# Fitting a nanobody to a hydrophobic patch on glutaredoxin

The site on this glutaredoxin, from an Acidobacteriota bacterium, posed a mixed chemical problem. Aromatic and aliphatic side chains offered surface to bury, but they lay beside aspartates and glutamates, which need water or a polar partner.

Target sequence: MSSELKQQVEDLIVNNPVHVFMKGTPEWPQCGFSKATCDALRSIDVQFTATNVLEDLDDYRATLLDVAAWPTIPQVFIGGDFVGGCDIVLEMLRNGELEEKIGALTEE

Starting nanobody: EVQLVESGGGLVQAGGSLRLSCVASGIIGKYNTLAWYRQPPGNERDWVATINLLQTFYADSVKGRFTVSRDNAKNTLYLQMNSLEPEDTATYYCWDTKRKIWGQGTLVTVSS

Here is the predicted structure of the unmutated complex.
């Protein structure tokens, strides 16, 4: 695990209101879980940024485990908070709490 | 403001069991991801287990021996440790991923 990569990951989390670490890109997702996560955010018209972790998968996995205590991809961060992976995001979408979490970002 | 306090550590012989608790002084939301880490003497802190609302995950070294659980009504995270080995000797910490806070730690010593 690179200390440089950890800093880059932390900067992405802090500087982007909604950020997704995923396999592939939002335009070309490379796994079903990553695709479903993007689809969930799009379904409520959320603008988000993404990092394609496939370019350095083992290092990203190790770094994200250290940052969020979560061993799998995708990983979603909203307002700097780790929210979860695909299953949690889909659950929050189903019960309306994803919209609430996103809506809280605009309560400044 | 919110504090995490671990307890349940102690001295145990190899093959024994311990149950660790981590009590939060405030409300832990149901979507919070909580984790156990451990720091062996003279080493870096290692991830042990993670729990959220839907899933649990374990480091390979503890899979099948340790079980993480939570009681949201009591704001408490648990770690049931079975079949303990000397290499499990460490200070065990709980971690709240949302608040980014650690507990004080509880020492587990496993003698051969």
């Amino acid at each position: 695990m690179s200390s440089e990569l950890k800093q880059q990951v932390e900067d992405l989390i802090v500087n982007n209101p909604v950020h997704v670490f995923m396999k592939g890109t939002p335009e070309w997702p490379q796994c079903g879980f990553s695709k479903a996560t993007c689809d969930a955010l799009r379904s409520i018209d959320v603008q988000f940024t993404a990092t394609n972790v496939l370019e350095d998968l083992d290092d990203y996995r190790a770094t994200l485990l250290d940052v969020a205590a979560w061993p799998t991809i995708p990983q979603v961060f909203i307002g700097g908070d780790f929210v979860g992976g695909c299953d949690i995001v889909l659950e929050m979408l189903r019960n309306g709490e994803l919209e609430e979490k996103i809506g809280a970002l605009t309560e400044e | 403001e919110v504090q995490l306090v671990e307890s349940g550590g102690g001295l145990v012989q190899a093959g024994g069991s311990l149950r660790l608790s981590c009590v939060a002084s405030g409300i832990i939301g149901k979507y919070n991801t909580l984790a156990w880490y451990r720091q062996p003497p003279g080493n870096e802190r290692d991830w042990v287990a993670t729990i959220n609302l839907l899933q649990t995950f374990y480091a390979d070294s503890v899979k099948g021996r340790f079980t993480v659980s939570r009681d949201n009504a009591k704001n408490t995270l648990y770690l049931q440790m079975n079949s303990l080995e000397p290499e499990d000797t460490a200070t065990y910490y709980c971690w709240d991923t949302k608040r980014k806070i650690w507990g004080q730690g509880t020492l587990v010593t496993v003698s051969s």

All structures and binding outcomes here were computed from modelled interfaces, not measured. Numbering is sequential along each chain and follows no antibody scheme.

Initially, the binder's CDR2 loop covered target Trp70 and Ile88, CDR1 reached target Phe82 and Glu97, and CDR3 lay against target Asp81. Framework residues met target Leu65, Ala69 and Pro71. Each round changed the parent sequence, meaning the best binder so far.

## Round 1: K30R, T50I, N52V

Binder Lys30 in CDR1 formed a salt bridge with target Glu97. In CDR2, Thr50 hydrogen-bonded to the target's Ala69 backbone and touched its Trp70, while Asn52 lay against target Trp70 and Ile88. There was reason to expect that K30R, T50I and N52V together made binding much weaker. No reliable complex emerged, so the cause remained unclear, and the parent sequence stayed.

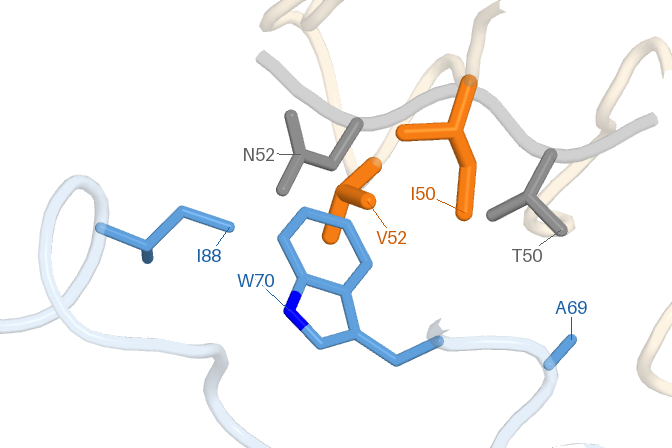
N52V and T50I near target Ala69, Trp70 and Ile88, with old side chains gray, new ones orange and target residues blue. Dashes in these pictures mark polar contacts in a single prediction; the description keeps to bonds found in a majority of the models.

## Round 2: L54G

L54G removed a CDR2 side chain that rested on target Asp87 and Ile88. The variant gained predicted affinity and became the parent sequence. Gly54 made no lasting contact, but neighboring binder Leu53 now leaned on target Ile88 and Glu91. Glycine may have given the loop the freedom to use that leucine instead.

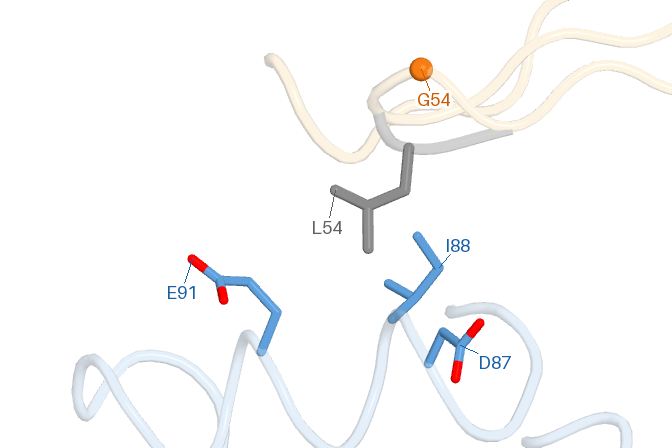
L54G beside target Asp87, Ile88 and Glu91.

## Round 3: N52D, T97V

Binder Asn52 touched target Trp70 and Ile88, and Thr97 in CDR3 touched target Ala68. N52D with T97V was flagged as probably far looser than the parent sequence in the model, and was dropped. No dependable pose was available to explain it. Burying a new carboxylate can be costly, but neither change was tested alone here.

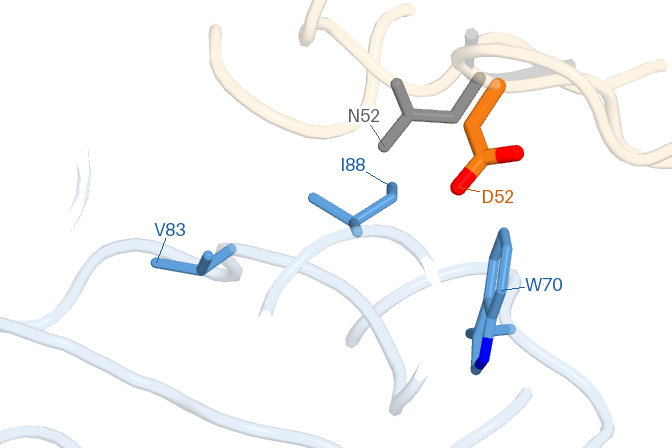
N52D among target Trp70, Val83 and Ile88.

## Round 4: K30H, L53R

Binder Lys30 paired with target Glu97, and Leu53 in CDR2 covered target Ile88 and Glu91. In a word, the prediction for K30H with L53R was worse, and neither was kept. Arg53 still touched target Ile88 and formed salt bridges with its Glu91 and Glu97. However, His30 had no steady partner, and binder Tyr31 lost its hydrogen bond to target Asn95. The new ion pairs apparently did not repay the losses in CDR1.

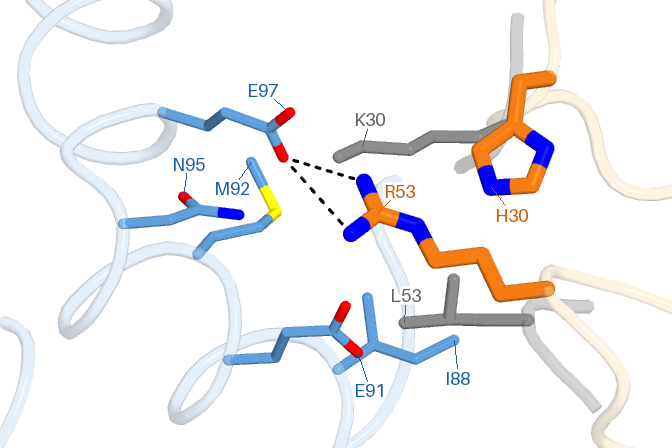
L53R and K30H with target Ile88, Glu91, Asn95 and Glu97.

## Round 5: G54L, T97V

Binder Gly54 had no stable contact, while binder Thr97 sat against target Ala68. Status of G54L with T97V: predicted affinity improved over the parent sequence, and both were carried forward. Leu54 regained target Asp87 and Ile88 as binder Leu53 withdrew, and Val97 reached target Phe82 as well as Ala68.

This design differed from the start only by T97V, so valine accounted for the gain over the start. Swapping a hydroxyl for a methyl probably suited the nonpolar ring. Whether restoring leucine also helped was unresolved.

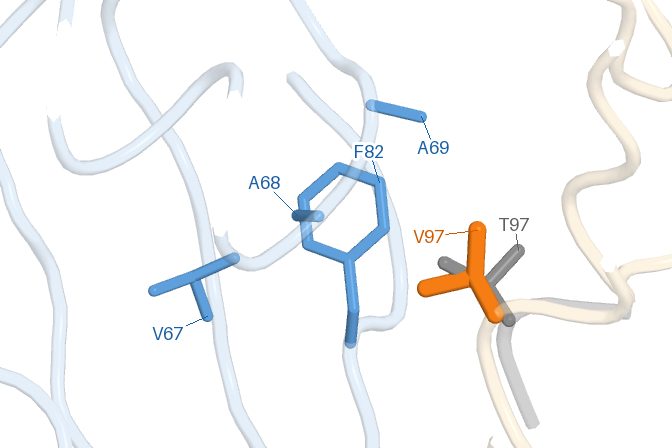
T97V beside target Val67, Ala68, Ala69 and Phe82.

## Round 6: Y31V, N52F

Tyr31 in CDR1 lay across target Ile88, Met92 and Glu97, hydrogen-bonding to Asn95 and Glu97. Binder Asn52 met target Trp70 and Ile88. Y31V with N52F made computed binding far weaker, and the pair was discarded. The binder could not be placed reliably. Valine lacks tyrosine's reach and hydroxyl, and phenylalanine may have crowded position 52.

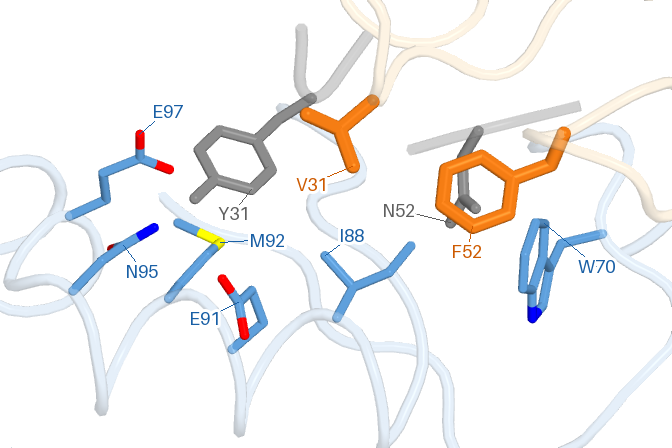
Y31V and N52F with target Trp70, Ile88, Met92, Asn95 and Glu97.

## Round 7: T33I, V97Y

Thr33 in CDR1 touched target Trp70 and Phe82, and binder Val97 touched target Ala68 and Phe82. There was reason to expect much weaker binding from T33I with V97Y, so the parent sequence stood. The model settled on no convincing arrangement. Tyrosine may have been too large for valine's place, though its effect was not isolated.

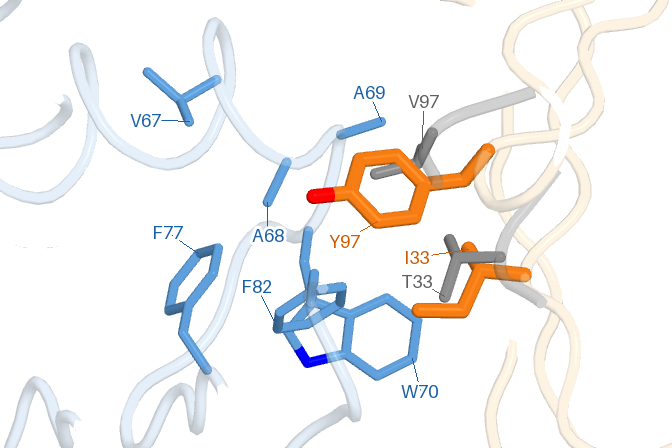
V97Y and T33I near target Ala68, Trp70, Phe77 and Phe82.

## Round 8: Y31L, T33P, L53A

Binder Tyr31 hydrogen-bonded to target Asn95 and Glu97, binder Thr33 met target Trp70 and Phe82, and binder Leu53 only grazed target Ile88. The Y31L, T33P, L53A variant lost much of its predicted affinity and was set aside. Its contacts were uncertain. Leucine could not replace tyrosine's hydrogen bonds, and proline may have distorted CDR1.

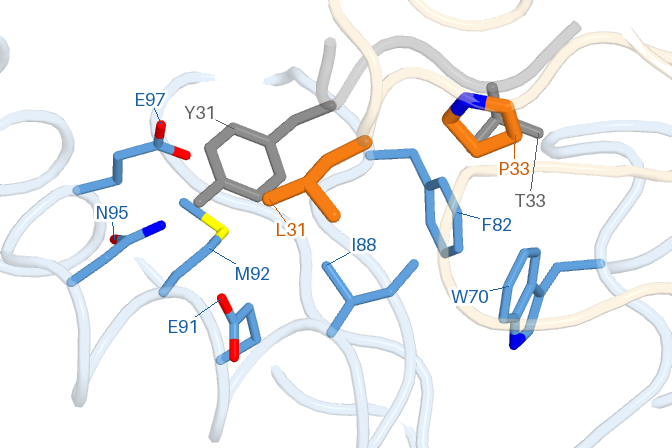
Y31L and T33P with target Trp70, Phe82, Ile88, Asn95 and Glu97.

## Round 9: K30W

K30W replaced the binder lysine that paired with target Glu97. It was flagged as probably far looser than the parent sequence, by prediction, and was not kept. No trustworthy pose resulted. Losing the salt bridge, accommodating a bulky indole, or both could explain the drop.

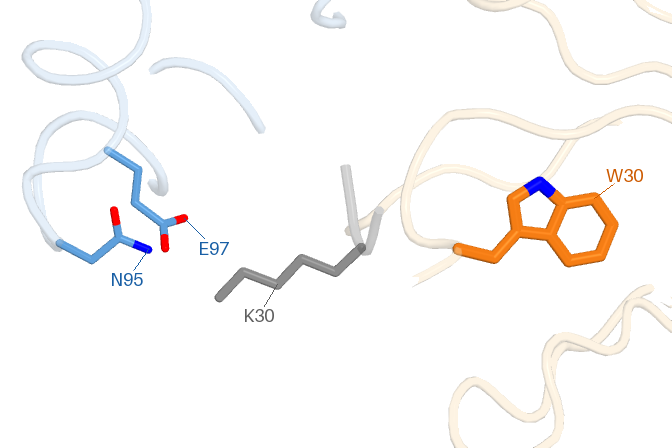
K30W laid onto the parent's pose, beside target Asn95 and Glu97.

## Round 10: N52L, F57N, V97L

Phe57 in CDR2 spanned target Trp70, Pro71 and Thr72. Binder Asn52 touched target Trp70 and Ile88, and binder Val97 touched target Ala68 and Phe82. Summed up in a word, N52L with F57N and V97L was computed to be worse, leaving the parent sequence in place.

Leu52 added target Phe82, Leu97 kept valine's partners, and binder Gln55 reached target Ile88. Asn57, however, held only target Pro71. Binder Thr33, Tyr37 and Leu54 also lost target Phe82, Ala69 and Asp87, respectively. The new leucines may have shifted their neighbors out of position.

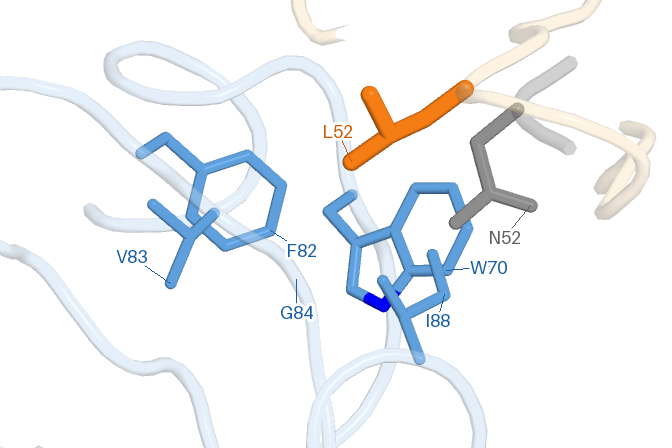
N52L among target Trp70, Phe82 and Ile88.

## Round 11: N52H

N52H put an imidazole where binder Asn52 met target Trp70 and Ile88. Status of N52H: predicted affinity greatly diminished versus the parent sequence, and the change was dropped. No clear binding mode appeared. A rigid ring may have fitted poorly in the space the smaller amide occupied.

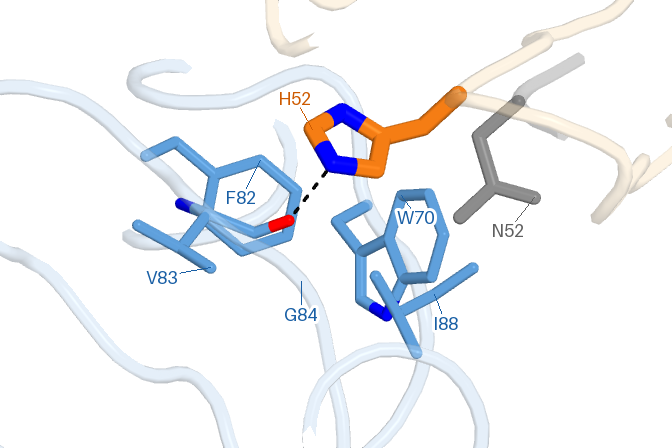
N52H near target Trp70, Phe82, Gly84 and Ile88.

## Round 12: L54R

Binder Leu54 rested on target Asp87 and Ile88. L54R made modelled binding much weaker and was not retained. Arg54 formed a salt bridge with target Glu91, and binder Leu53 moved onto target Ile88. But position 54 gave up both its old partners, and binder Lys98 lost a salt bridge to target Asp81. As in round 4, a new ion pair with Glu91 seemed poor compensation for disturbances elsewhere.

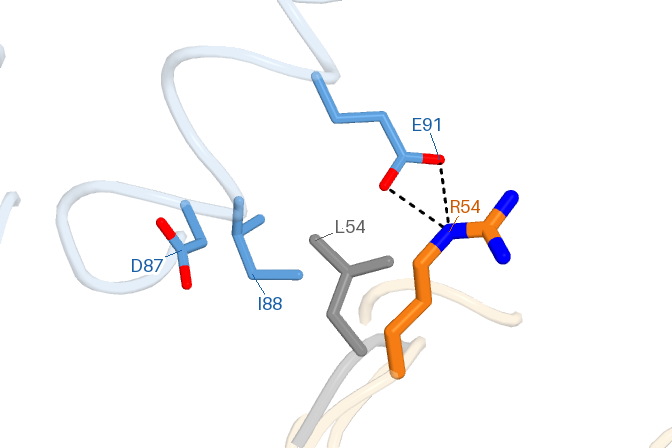
L54R beside target Asp87, Ile88 and Glu91.

## Round 13: T33M, N52W, V97T

Binder Thr33, Asn52 and Val97 together covered target Ala68, Trp70, Phe82 and Ile88. There was reason to expect that T33M, N52W and V97T jointly made binding far weaker, and none was adopted. The complex was too uncertain to read. The larger side chains may have overfilled the center, while V97T undid an earlier gain.

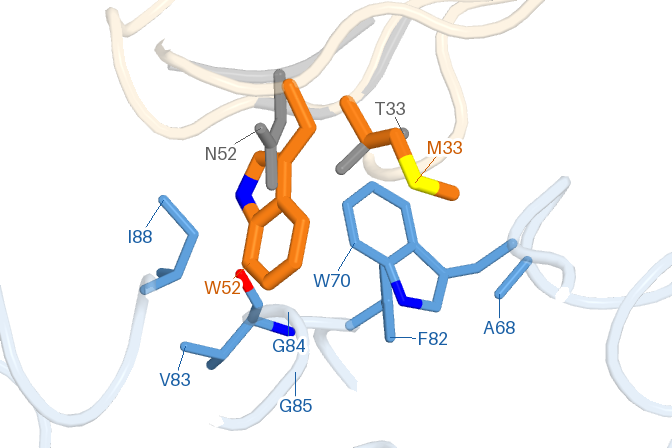
N52W and T33M laid onto the parent's pose, near target Ala68, Trp70, Phe82 and Ile88.

## Round 14: T50V, L54W

Binder Thr50 touched target Ala69 and Trp70 and hydrogen-bonded to the Ala69 backbone. Binder Leu54 covered target Asp87 and Ile88. The T50V, L54W variant roughly kept its predicted affinity and did not replace the parent sequence.

Val50 preserved the packing without the hydrogen bond. Framework Trp47 now touched target Ala69 and bonded to its backbone, while framework Tyr37 lost that residue. Trp54 extended leucine's coverage to target Glu91, and binder Leu53 met target Ile88. Gains and losses plausibly cancelled.

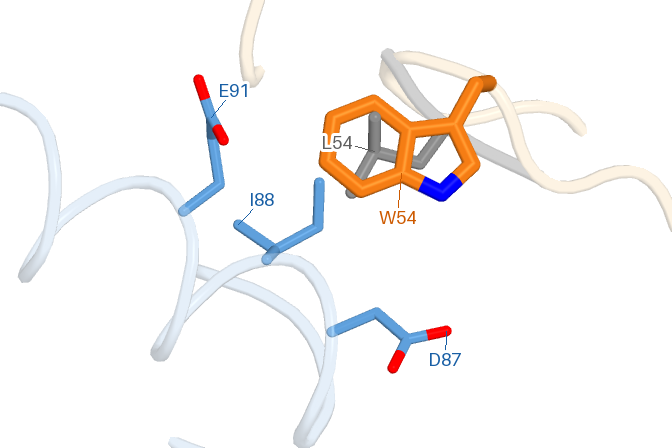
L54W with target Asp87, Ile88 and Glu91.

## Round 15: Y31L, V97L

Binder Tyr31 engaged target Ile88, Met92, Asn95 and Glu97, while binder Val97 met target Ala68 and Phe82. The prediction flagged Y31L with V97L as probably far looser than the parent sequence, which stayed. No credible pose formed. Since Leu97 had kept its contacts in round 10, losing tyrosine was the likelier cause.

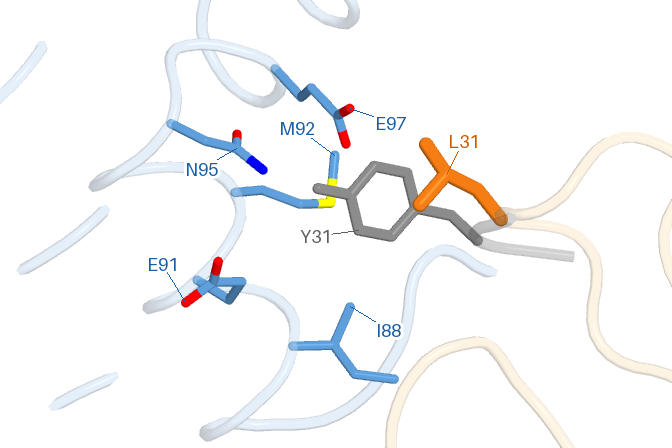
Y31L near target Ile88, Met92, Asn95 and Glu97.

## Round 16: Y31F, A35M, L54D

Binder Tyr31 hydrogen-bonded to target Asn95 and Glu97, Ala35 in CDR1 just brushed target Ala69, and binder Leu54 lay on target Asp87 and Ile88. In brief, the forecast for Y31F with A35M and L54D was much worse, and all were dropped. Without a reliable structure, several explanations remained: the missing hydroxyl, crowding by methionine, or repulsion between Asp54 and the target's acids.

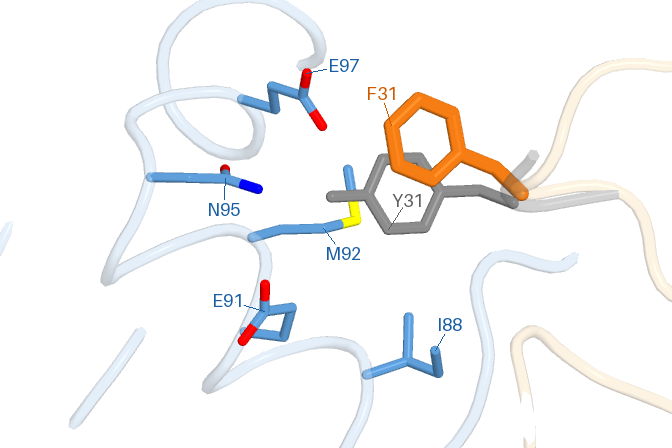
Y31F laid onto the parent's pose, with target Ile88, Met92, Asn95 and Glu97.

## Round 17: N52M

N52M lengthened the binder side chain that touched target Trp70 and Ile88. Status of N52M: computed affinity fell far below that of the parent sequence, which was retained. The binder's placement was unresolved. Even a flexible nonpolar chain fared badly, suggesting that this position preferred something short and polar.

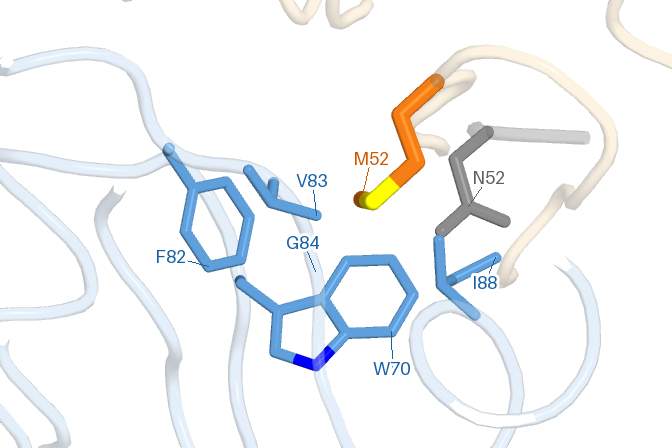
N52M among target Trp70, Phe82, Val83 and Ile88.

## Round 18: T33I, N52D, F57V

Binder Thr33, Asn52 and Phe57 all touched target Trp70. Thr33 also met target Phe82, Asn52 target Ile88, and Phe57 target Pro71 and Thr72. Together, T33I, N52D and F57V made predicted binding stronger, and this variant became the parent sequence.

Ile33 held only target Phe82, Asp52 kept asparagine's partners, and Val57 retained target Trp70 and Pro71. With no new partners, the contacts did not explain the gain, although isoleucine may have suited the aromatic ring and aspartate preserved asparagine's size. N52D and T33I had appeared in the losing combinations of rounds 3 and 7, so the accompanying residues evidently mattered.

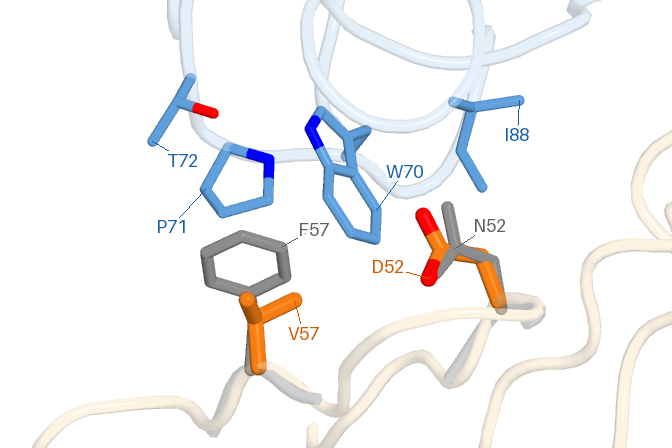
F57V and N52D with target Trp70, Pro71, Thr72 and Ile88.

## Round 19: I33V, V57H, V97R

Binder Ile33 and Val97 shared target Phe82, Val97 also touched target Ala68, and binder Val57 met target Trp70 and Pro71. There was reason to expect far weaker binding from I33V with V57H and V97R, and none was kept. No dependable complex emerged. Placing a long, charged arginine at a nonpolar contact was a plausible but unproven cause.

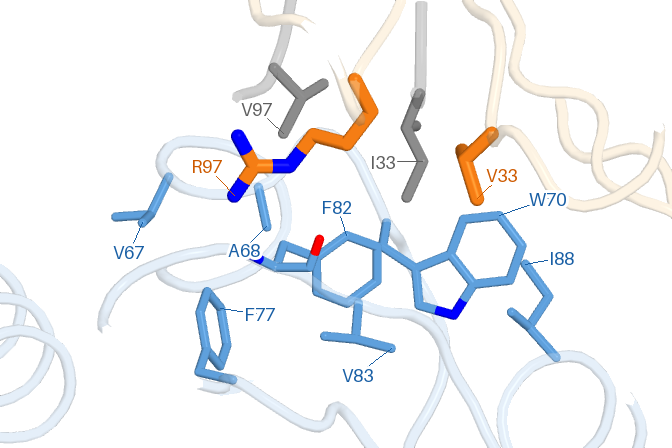
V97R and I33V near target Ala68, Trp70, Phe77 and Phe82.

## The resulting design

The best design came from round 18. It carried T33I, N52D, F57V and T97V, had a confidently modelled interface, and was predicted to bind far better than the start.

Final sequence: EVQLVESGGGLVQAGGSLRLSCVASGIIGKYNILAWYRQPPGNERDWVATIDLLQTVYADSVKGRFTVSRDNAKNTLYLQMNSLEPEDTATYYCWDVKRKIWGQGTLVTVSS

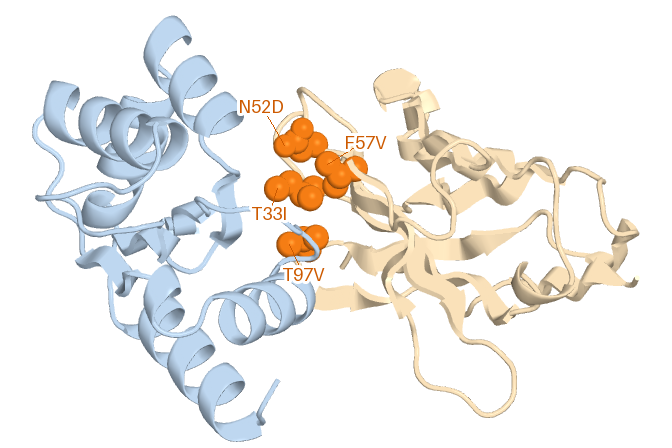
The final complex, with the target pale blue, the binder pale orange and side chains that differ from the start as orange spheres.

## What this target wants from a binder

The predictions favored compact side chains over the target's hydrophobic center. The clearest case was binder Val97 against target Ala68 and Phe82. Binder Ile33 on target Phe82 and Val57 on target Trp70 and Pro71 were favored as a group with Asp52. Binder position 52, against target Trp70 and Ile88, did best with asparagine or, in suitable company, aspartate.

At the polar edge, the favored designs kept binder Lys30 paired with target Glu97, and binder Tyr31 covering target Ile88 and Met92 while hydrogen-bonding to Asn95 and Glu97. Tyr31 was never changed alone, but every variant lacking it fared far worse. The final model also had binder Thr50 bonded to the target's Ala69 backbone and binder Lys98 paired with target Asp81. Binder position 54 was more permissive, accepting leucine, glycine or, alongside T50V, tryptophan.

The predictions argued against rings or longer nonpolar chains at binder position 52 and, less directly, against tyrosine or arginine at 97. They also disfavored arginines at 53 or 54 in designs that gained salt bridges to the acidic edge while losing established contacts.